The target is a Nudix hydrolase domain-containing protein from Bacillota.

Target sequence: MKCRIFPLNTLEKYKFVVILSVYKEKIMLSRHKQRTTWETQGGHIENGETPKEAAERELYEESGAVKYQIKPAFDYWAGEGEDGANGMVFVARIEEIGTLPESEMKEVSFFEHLPENLTYPDITPVLFQKALVSSLI

Starting minibinder sequence: GMSWEEKKRRARELLERAERDPAARAELQAINREVYERMAKVNPRLRRFMVPNAEPPIDAEIIFEEFEALERQ

Computed backbone of the complex, before any changes:
């Protein structure tokens, strides 16, 4: 799988959102019930949602975060060969986390450094690195 | 060896070819590793977002922003 970064609002027909989340200076990642790997919060934009609405829904569903500051950051494309889709990346500074709701995610954890076992190792580091060099995190 | 300006120009040329040409991809990866290591010395926080024992990913936005940042040293 590959990804490519674009300036915010460059792409159209966004299918996904991704939230790069930081809590108390640590990277917040989620682990799917069926996996042993870590990933950012995110998912498909549902019918009738704006990208920001989807980002806030996914952030809550996948982490339990209830108080935060969130902003759109940049666009990305992810795929294999010609099969791919557009997404929008958000950065979030988490202030308060509630109970993780019942969902596909089993747990949330906090990392000083990106772990080796990422669900999307070819995407997640690129997104965080772009956010850092752009002074968004 | 090549100067920093020559490496930047070379990287731009290689980026256009890397999808189809394994030798071009390998050379671009070598330049990308050097850019990444130099940026990590200037901004140690970058290492937080590097995966151990993995090649740094290649992205045009990132690599040329880092080239430009390093030119201002």
């Amino acid at each position: 799988m590959k990804c490519r970064i674009f300036p915010l609002n460059t792409l159209e027909k966004y299918k996904f959102v991704v939230i790069l989340s930081v809590y108390k200076e640590k990277i917040m990642l989620s682990r799917h019930k069926q996996r042993t790997t870590w990933e950012t919060q995110g998912g498909h934009i549902e019918n009738g949602e704006t990208p920001k609405e989807a980002a806030e829904r996914e952030l809550y569903e996948e982490s339990g975060a209830v108080k935060y500051q969130i902003k759109p950051a940049f666009d990305y494309w992810a795929g294999e060969g010609e099969d791919g889709a557009n997404g929008m990346v958000f950065v979030a500074r988490i202030e308060e986390i509630g109970t993780l709701p019942e969902s596909e995610m089993k747990e949330v954890s906090f990392f000083e450094h990106l772990p080796e076992n990422l669900t999307y190792p070819d995407i997640t580091p690129v997104l965080f690195q772009k956010a850092l060099v752009s002074s968004l995190i | 060896g090549m100067s920093w300006e020559e490496k930047k120009r070379r990287a731009r040329e290689l980026l256009e070819r890397a999808e189809r040409d394994p030798a071009a991809r390998a050379e671009l990866q070598a330049i990308n590793r050097e850019v990444y290591e130099r940026m990590a010395k200037v901004n140690p926080r970058l290492r937080r977002f590097m995966v151990p024992n993995a090649e740094p990913p290649i992205d045009a936005e990132i690599i040329f922003e880092e080239f430009e940042a390093l030119e201002r040293q």

All structures and binding changes described here are the predictions of a computational model, not experimental observations.

The first mutant of the starting binder, our initial template, is Arg45→Gln + Arg48→Thr + Phe49→Val, and it is predicted to bind far more weakly. In the template's helix 3, both arginines hydrogen-bond to the target's backbone, while Phe49 rests against a hydrophobic patch of target Ile27, Leu114, Phe128, Leu132 and Ile137. The mutant cannot be placed reliably on the target, and no single edit can be blamed.

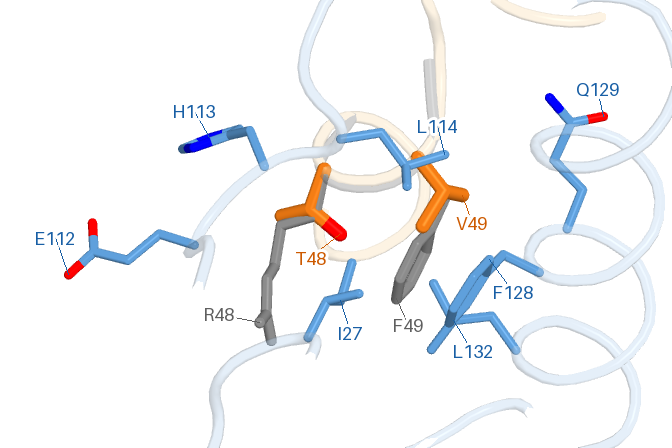
Phe49→Val and Arg48→Thr are shown near target Ile27, His113 and Phe128, with old side chains gray, new ones orange and target residues blue. Dashes in these pictures mark polar contacts in a single prediction; the text counts only contacts that most of the models share.

Phe49→Pro, made alone, is strongly disfavored by the calculation. Again no trustworthy bound arrangement emerges. Proline removes the aromatic ring from the hydrophobic patch and can also distort a helix, so lost packing, an altered backbone or both may be responsible.

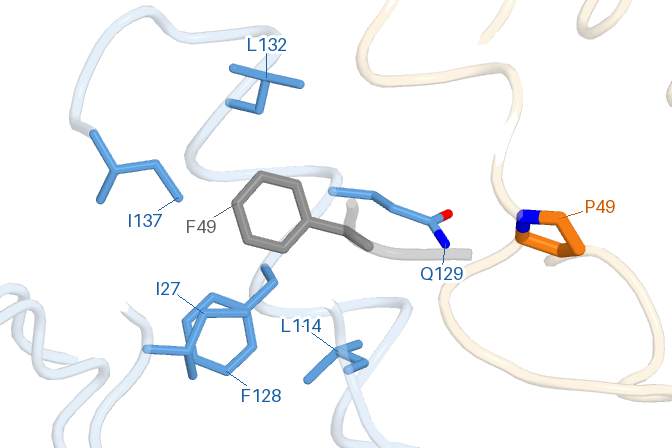
Phe49→Pro is overlaid on the template's pose, among target Ile27, Leu114, Phe128 and Leu132.

Tyr36→Ser + Asp59→Glu + Glu61→Ile is predicted to be harmless, with no gain, so the template stays. The binder gives up the hydrogen bonds from Tyr36 to target Gln129 and from Asp59 to the backbone of target Ile5, along with Glu61's salt bridge to target Lys130. Other helix 4 residues may compensate: Ile63 now meets target Val126 and Gln129, and Glu66 pairs with target Lys130.

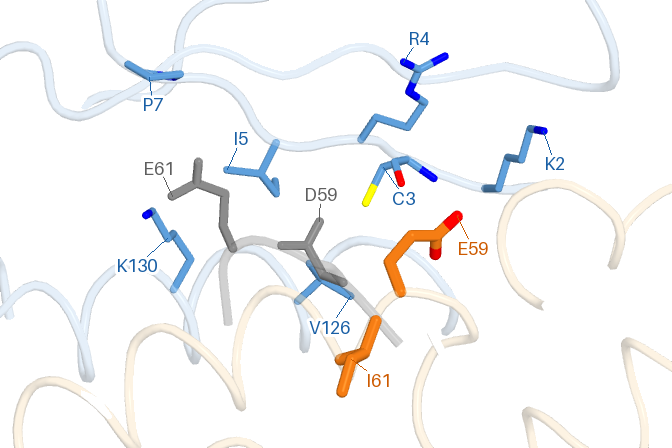
Asp59→Glu and Glu61→Ile appear with target Lys2, Cys3, Ile5 and Lys130.

Arg47→Phe comes out far behind in the prediction. This helix 3 arginine only grazes target His113, so its contacts do not explain why the mutant has no dependable placement. A bulky aromatic ring may be poorly tolerated at this edge of the interface.

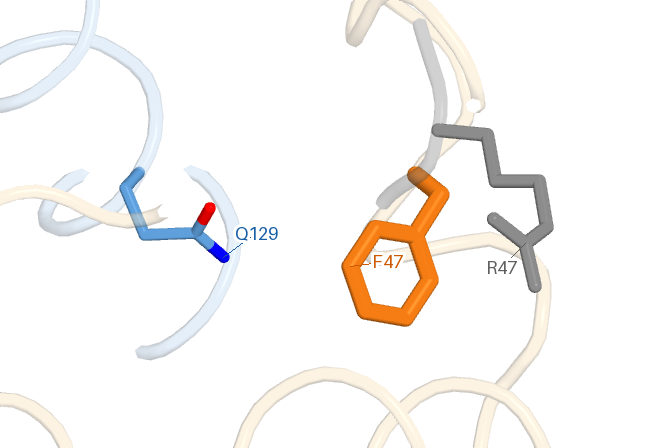
Arg47→Phe is drawn with target Gln129.

Leu46→Phe, also in helix 3, is predicted to bind more tightly. The leucine lies against target Leu132 alone, whereas the phenylalanine also reaches Gln129 and Val133 on the same target helix. The broader ring probably buries more of this partly hydrophobic surface. This mutant becomes the template.

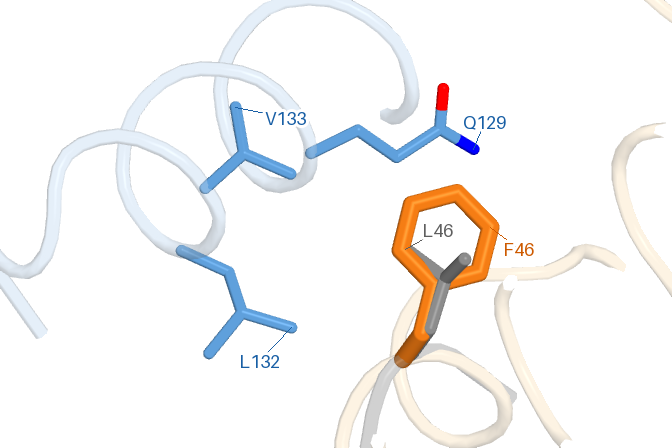
Leu46→Phe is shown beside target Gln129, Leu132 and Val133.

Arg48→Tyr is predicted to be very harmful. Tyrosine preserves the packing against target His113 and the main-chain hydrogen bond with target Leu114, but loses the hydrogen bonds to the backbone of target Glu25 and Glu112. Arginine's several donors and positive charge seem to suit this acidic corner, and a new salt bridge from binder Glu66 to target Lys130 does not make up the difference.

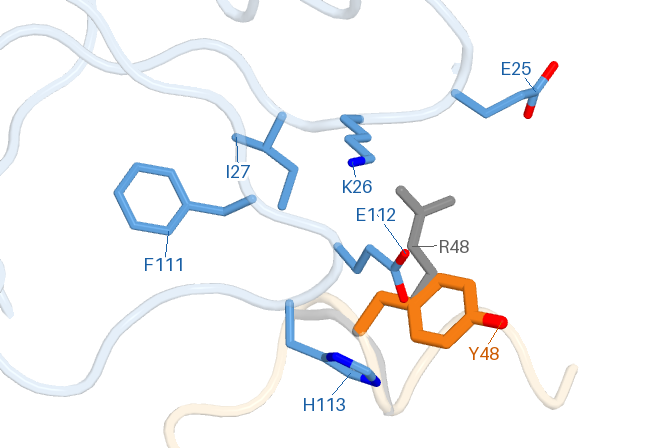
Arg48→Tyr appears among target Glu25, Glu112 and His113.

With Asn53→Pro + Ile63→Ala + Phe67→Leu, the design is predicted to bind worse. Loop residue 53 loses a faint touch on target Glu116, and the two helix 4 positions have no lasting target contact before or after. Elsewhere, binder Tyr36 leaves target Gln129 and binder Pro57 leaves target Val126. This suggests an indirect effect on the binder's shape, which cannot be assigned to one edit.

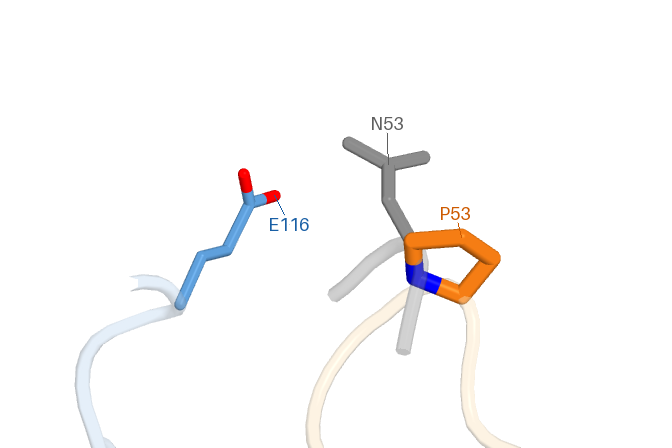
Asn53→Pro is drawn with target Glu116.

Arg47→Thr comes out level in the prediction and is not carried forward. Threonine brushes target His113 just as arginine does, while contacts elsewhere are both gained and lost. Position 47 apparently needs no positive charge, which points to the phenylalanine itself as the earlier problem.

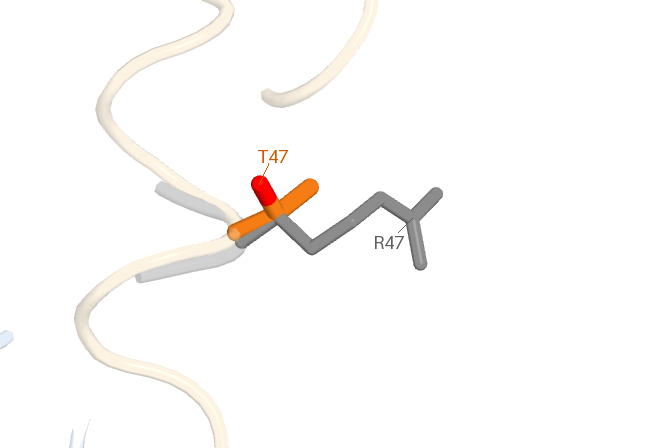
Arg47→Thr is shown with no target residue near enough to draw.

Arg47→Gln + Val51→Leu + Gln73→Phe is favored by the calculation. In the loop after helix 3, Val51 contacts target Glu116 and Pro125, while the longer leucine lies along target His113, Leu114 and Glu116. Neither Gln47 nor the terminal Phe73 holds on to the target. Nearby, binder Arg45 gains a salt bridge to target Glu25, and binder Phe49 gains packing on that glutamate and a main-chain hydrogen bond with target Leu114. The credit cannot be divided, and all three edits enter the template.

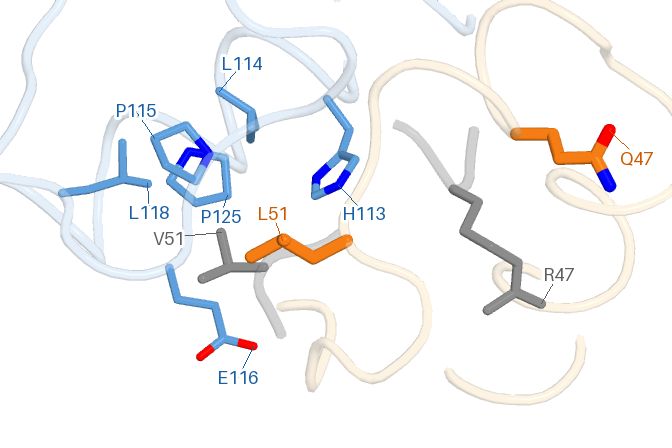
Val51→Leu and Arg47→Gln appear with target His113, Leu114, Glu116 and Pro125.

Glu66→Tyr, in helix 4, is predicted to bind more weakly. In the current template, the glutamate hydrogen-bonds to target Gln129 and leans on target Val133. Tyrosine touches both, but makes its hydrogen bond to the backbone of target Lys130 instead, and the newly gained contacts of binder Arg45 and Phe49 disappear. The added ring seems a poor trade for these interactions.

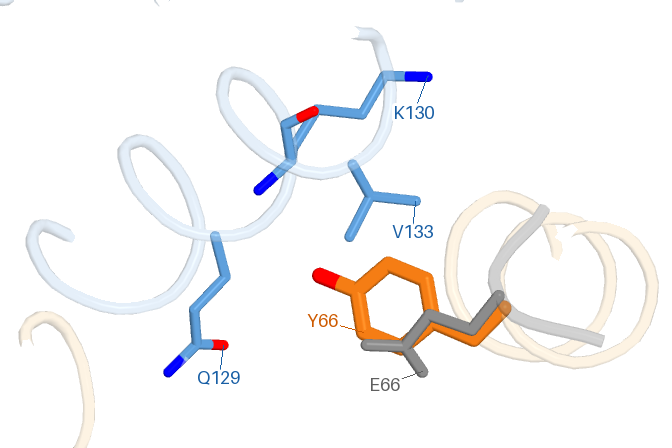
Glu66→Tyr is shown beside target Gln129, Lys130 and Val133.

At the neighboring position, Glu65→Leu is predicted to bind much worse. Leucine still reaches target Lys130 and Val133, but it cannot form the glutamate's salt bridge to that lysine or its hydrogen bond to target Ser134. The same helix 3 contacts are lost as well. This part of the target probably calls for a charged partner in addition to packing.

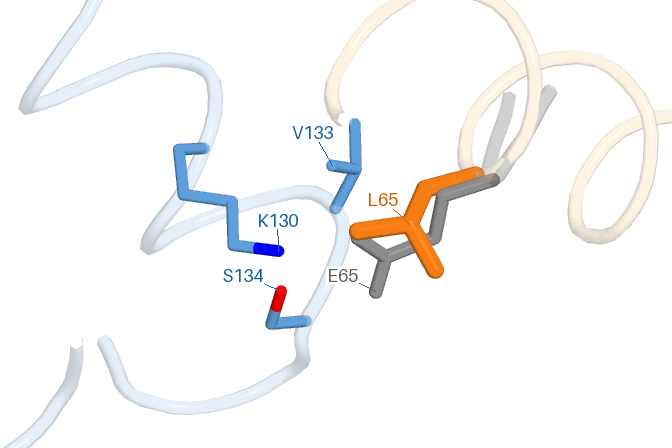
Glu65→Leu is drawn with target Lys130, Val133 and Ser134.

The calculation heavily disfavors the next edit, Met50→Gln. From the loop after helix 3, methionine nestles among target Leu114, Pro125, Phe128, Gln129 and Leu132, whereas glutamine only skims target Gln129. The two side chains are similar in length, so the likely cause is polarity: an amide is costly to bury in a mostly hydrophobic site.

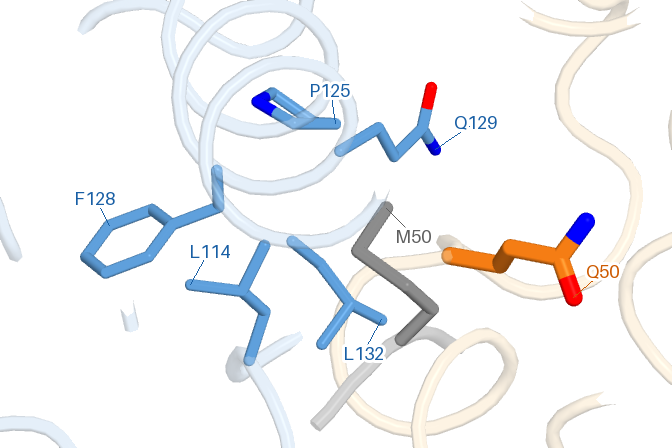
Met50→Gln appears among target Leu114, Pro125, Phe128, Gln129 and Leu132.

Asp59→Arg is predicted to be harmful. The aspartate, in the loop before helix 4, sits against target Ile5 and hydrogen-bonds to its backbone. Arginine turns instead to target Val126 and Gln129, and the binder shifts on the target. A long, positive side chain may disturb the fit, since the earlier mutant containing Glu59 loses the same hydrogen bond at no net predicted cost.

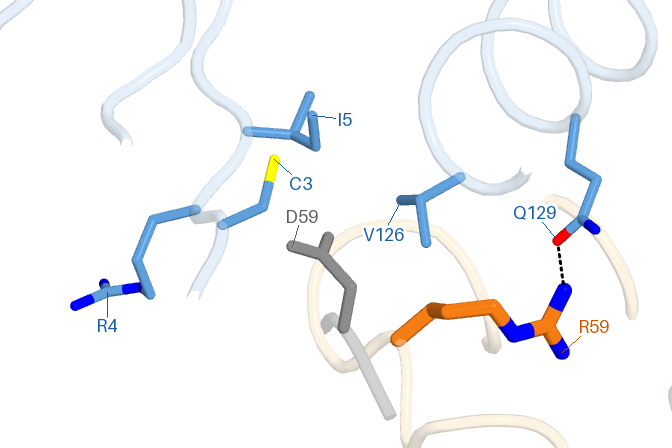
Asp59→Arg is shown with target Ile5, Val126 and Gln129.

Glu66→Val falls far behind the template in the prediction. Valine keeps the contact with target Val133 but cannot hydrogen-bond to target Gln129, and helix 3 again loses contacts with target Glu25 and Leu114. Both replacements at position 66 thus drop the bond to target Gln129. Valine may fare worse because it offers no substitute polar contact and its branched side chain suits helices poorly.

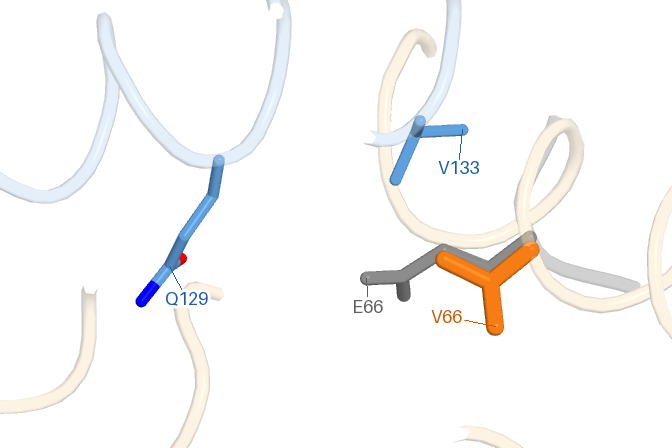
Glu66→Val is drawn beside target Gln129 and Val133.

Asn53→Pro, now on its own, is predicted to be helpful and joins the template. Neither residue makes a persistent target contact, so contacts do not explain the gain; proline may stiffen the loop in a useful shape. The earlier setback involving this edit could reflect its two companion edits or the different template.

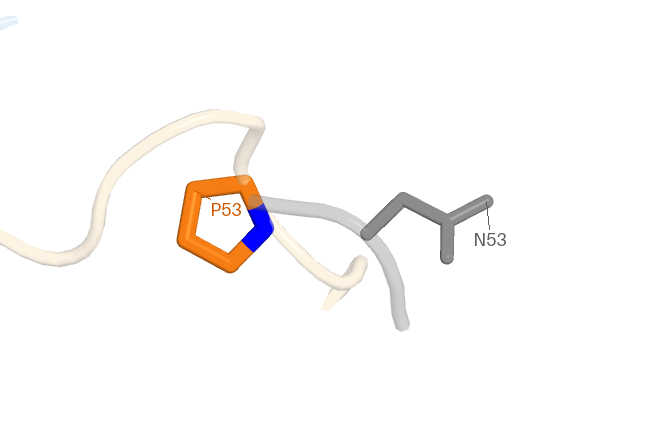
Asn53→Pro is shown with the old binder overlaid on the new pose and no target residue near enough to draw.

Leu51→Val, a return to the starting residue, is predicted to be harmless but no better, so the template keeps leucine. Valine retains the contact with target His113 and lets go of target Leu114 and Glu116. Leucine's extra reach therefore seems to matter little here, a caution against crediting it for the earlier three-edit gain.

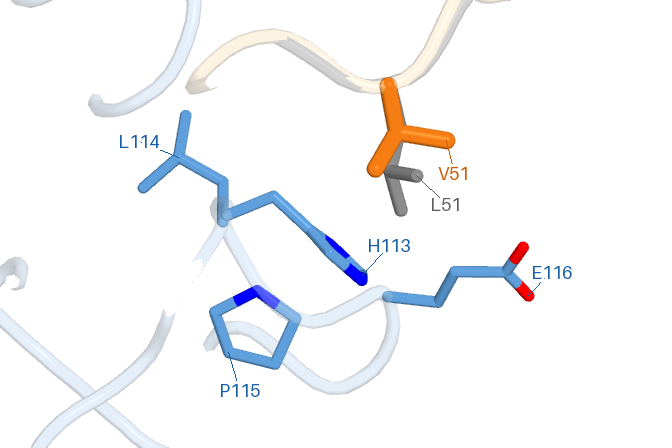
Leu51→Val appears with target His113, Leu114, Pro115 and Glu116.

The best design overall carries Leu46→Phe + Arg47→Gln + Val51→Leu + Asn53→Pro + Gln73→Phe. It is predicted to bind far better than the starting design, and its interface is modelled with confidence.

Final sequence: GMSWEEKKRRARELLERAERDPAARAELQAINREVYERMAKVNPRFQRFMLPPAEPPIDAEIIFEEFEALERF

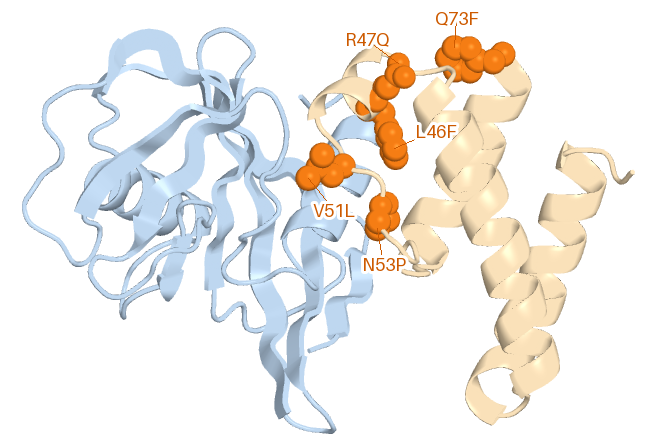
The whole final complex is shown with the target pale blue, the binder pale orange and the side chains that differ from the start as orange spheres.

For this target, the predictions favor a hydrophobic center built from binder Phe46, Phe49 and Met50. Aromatic rings at 46 and 49 and a flexible nonpolar chain at 50 together cover target Ile27, Leu114, Pro125, Phe128, Leu132 and Val133. Around that center they favor matching polar groups: binder Arg48 facing target Glu25 and Glu112, binder Glu65 facing target Lys130 and Ser134, and binder Glu66 facing target Gln129. Proline is favored at binder position 53 in the final setting, while 51 accepts leucine or valine and 47 accepts several polar residues.

The calculations argue against proline at binder position 49, a polar amide at 50, phenylalanine at 47, tyrosine at 48 and arginine at 59, and against trading the glutamates at 65 and 66 for hydrophobic or aromatic side chains.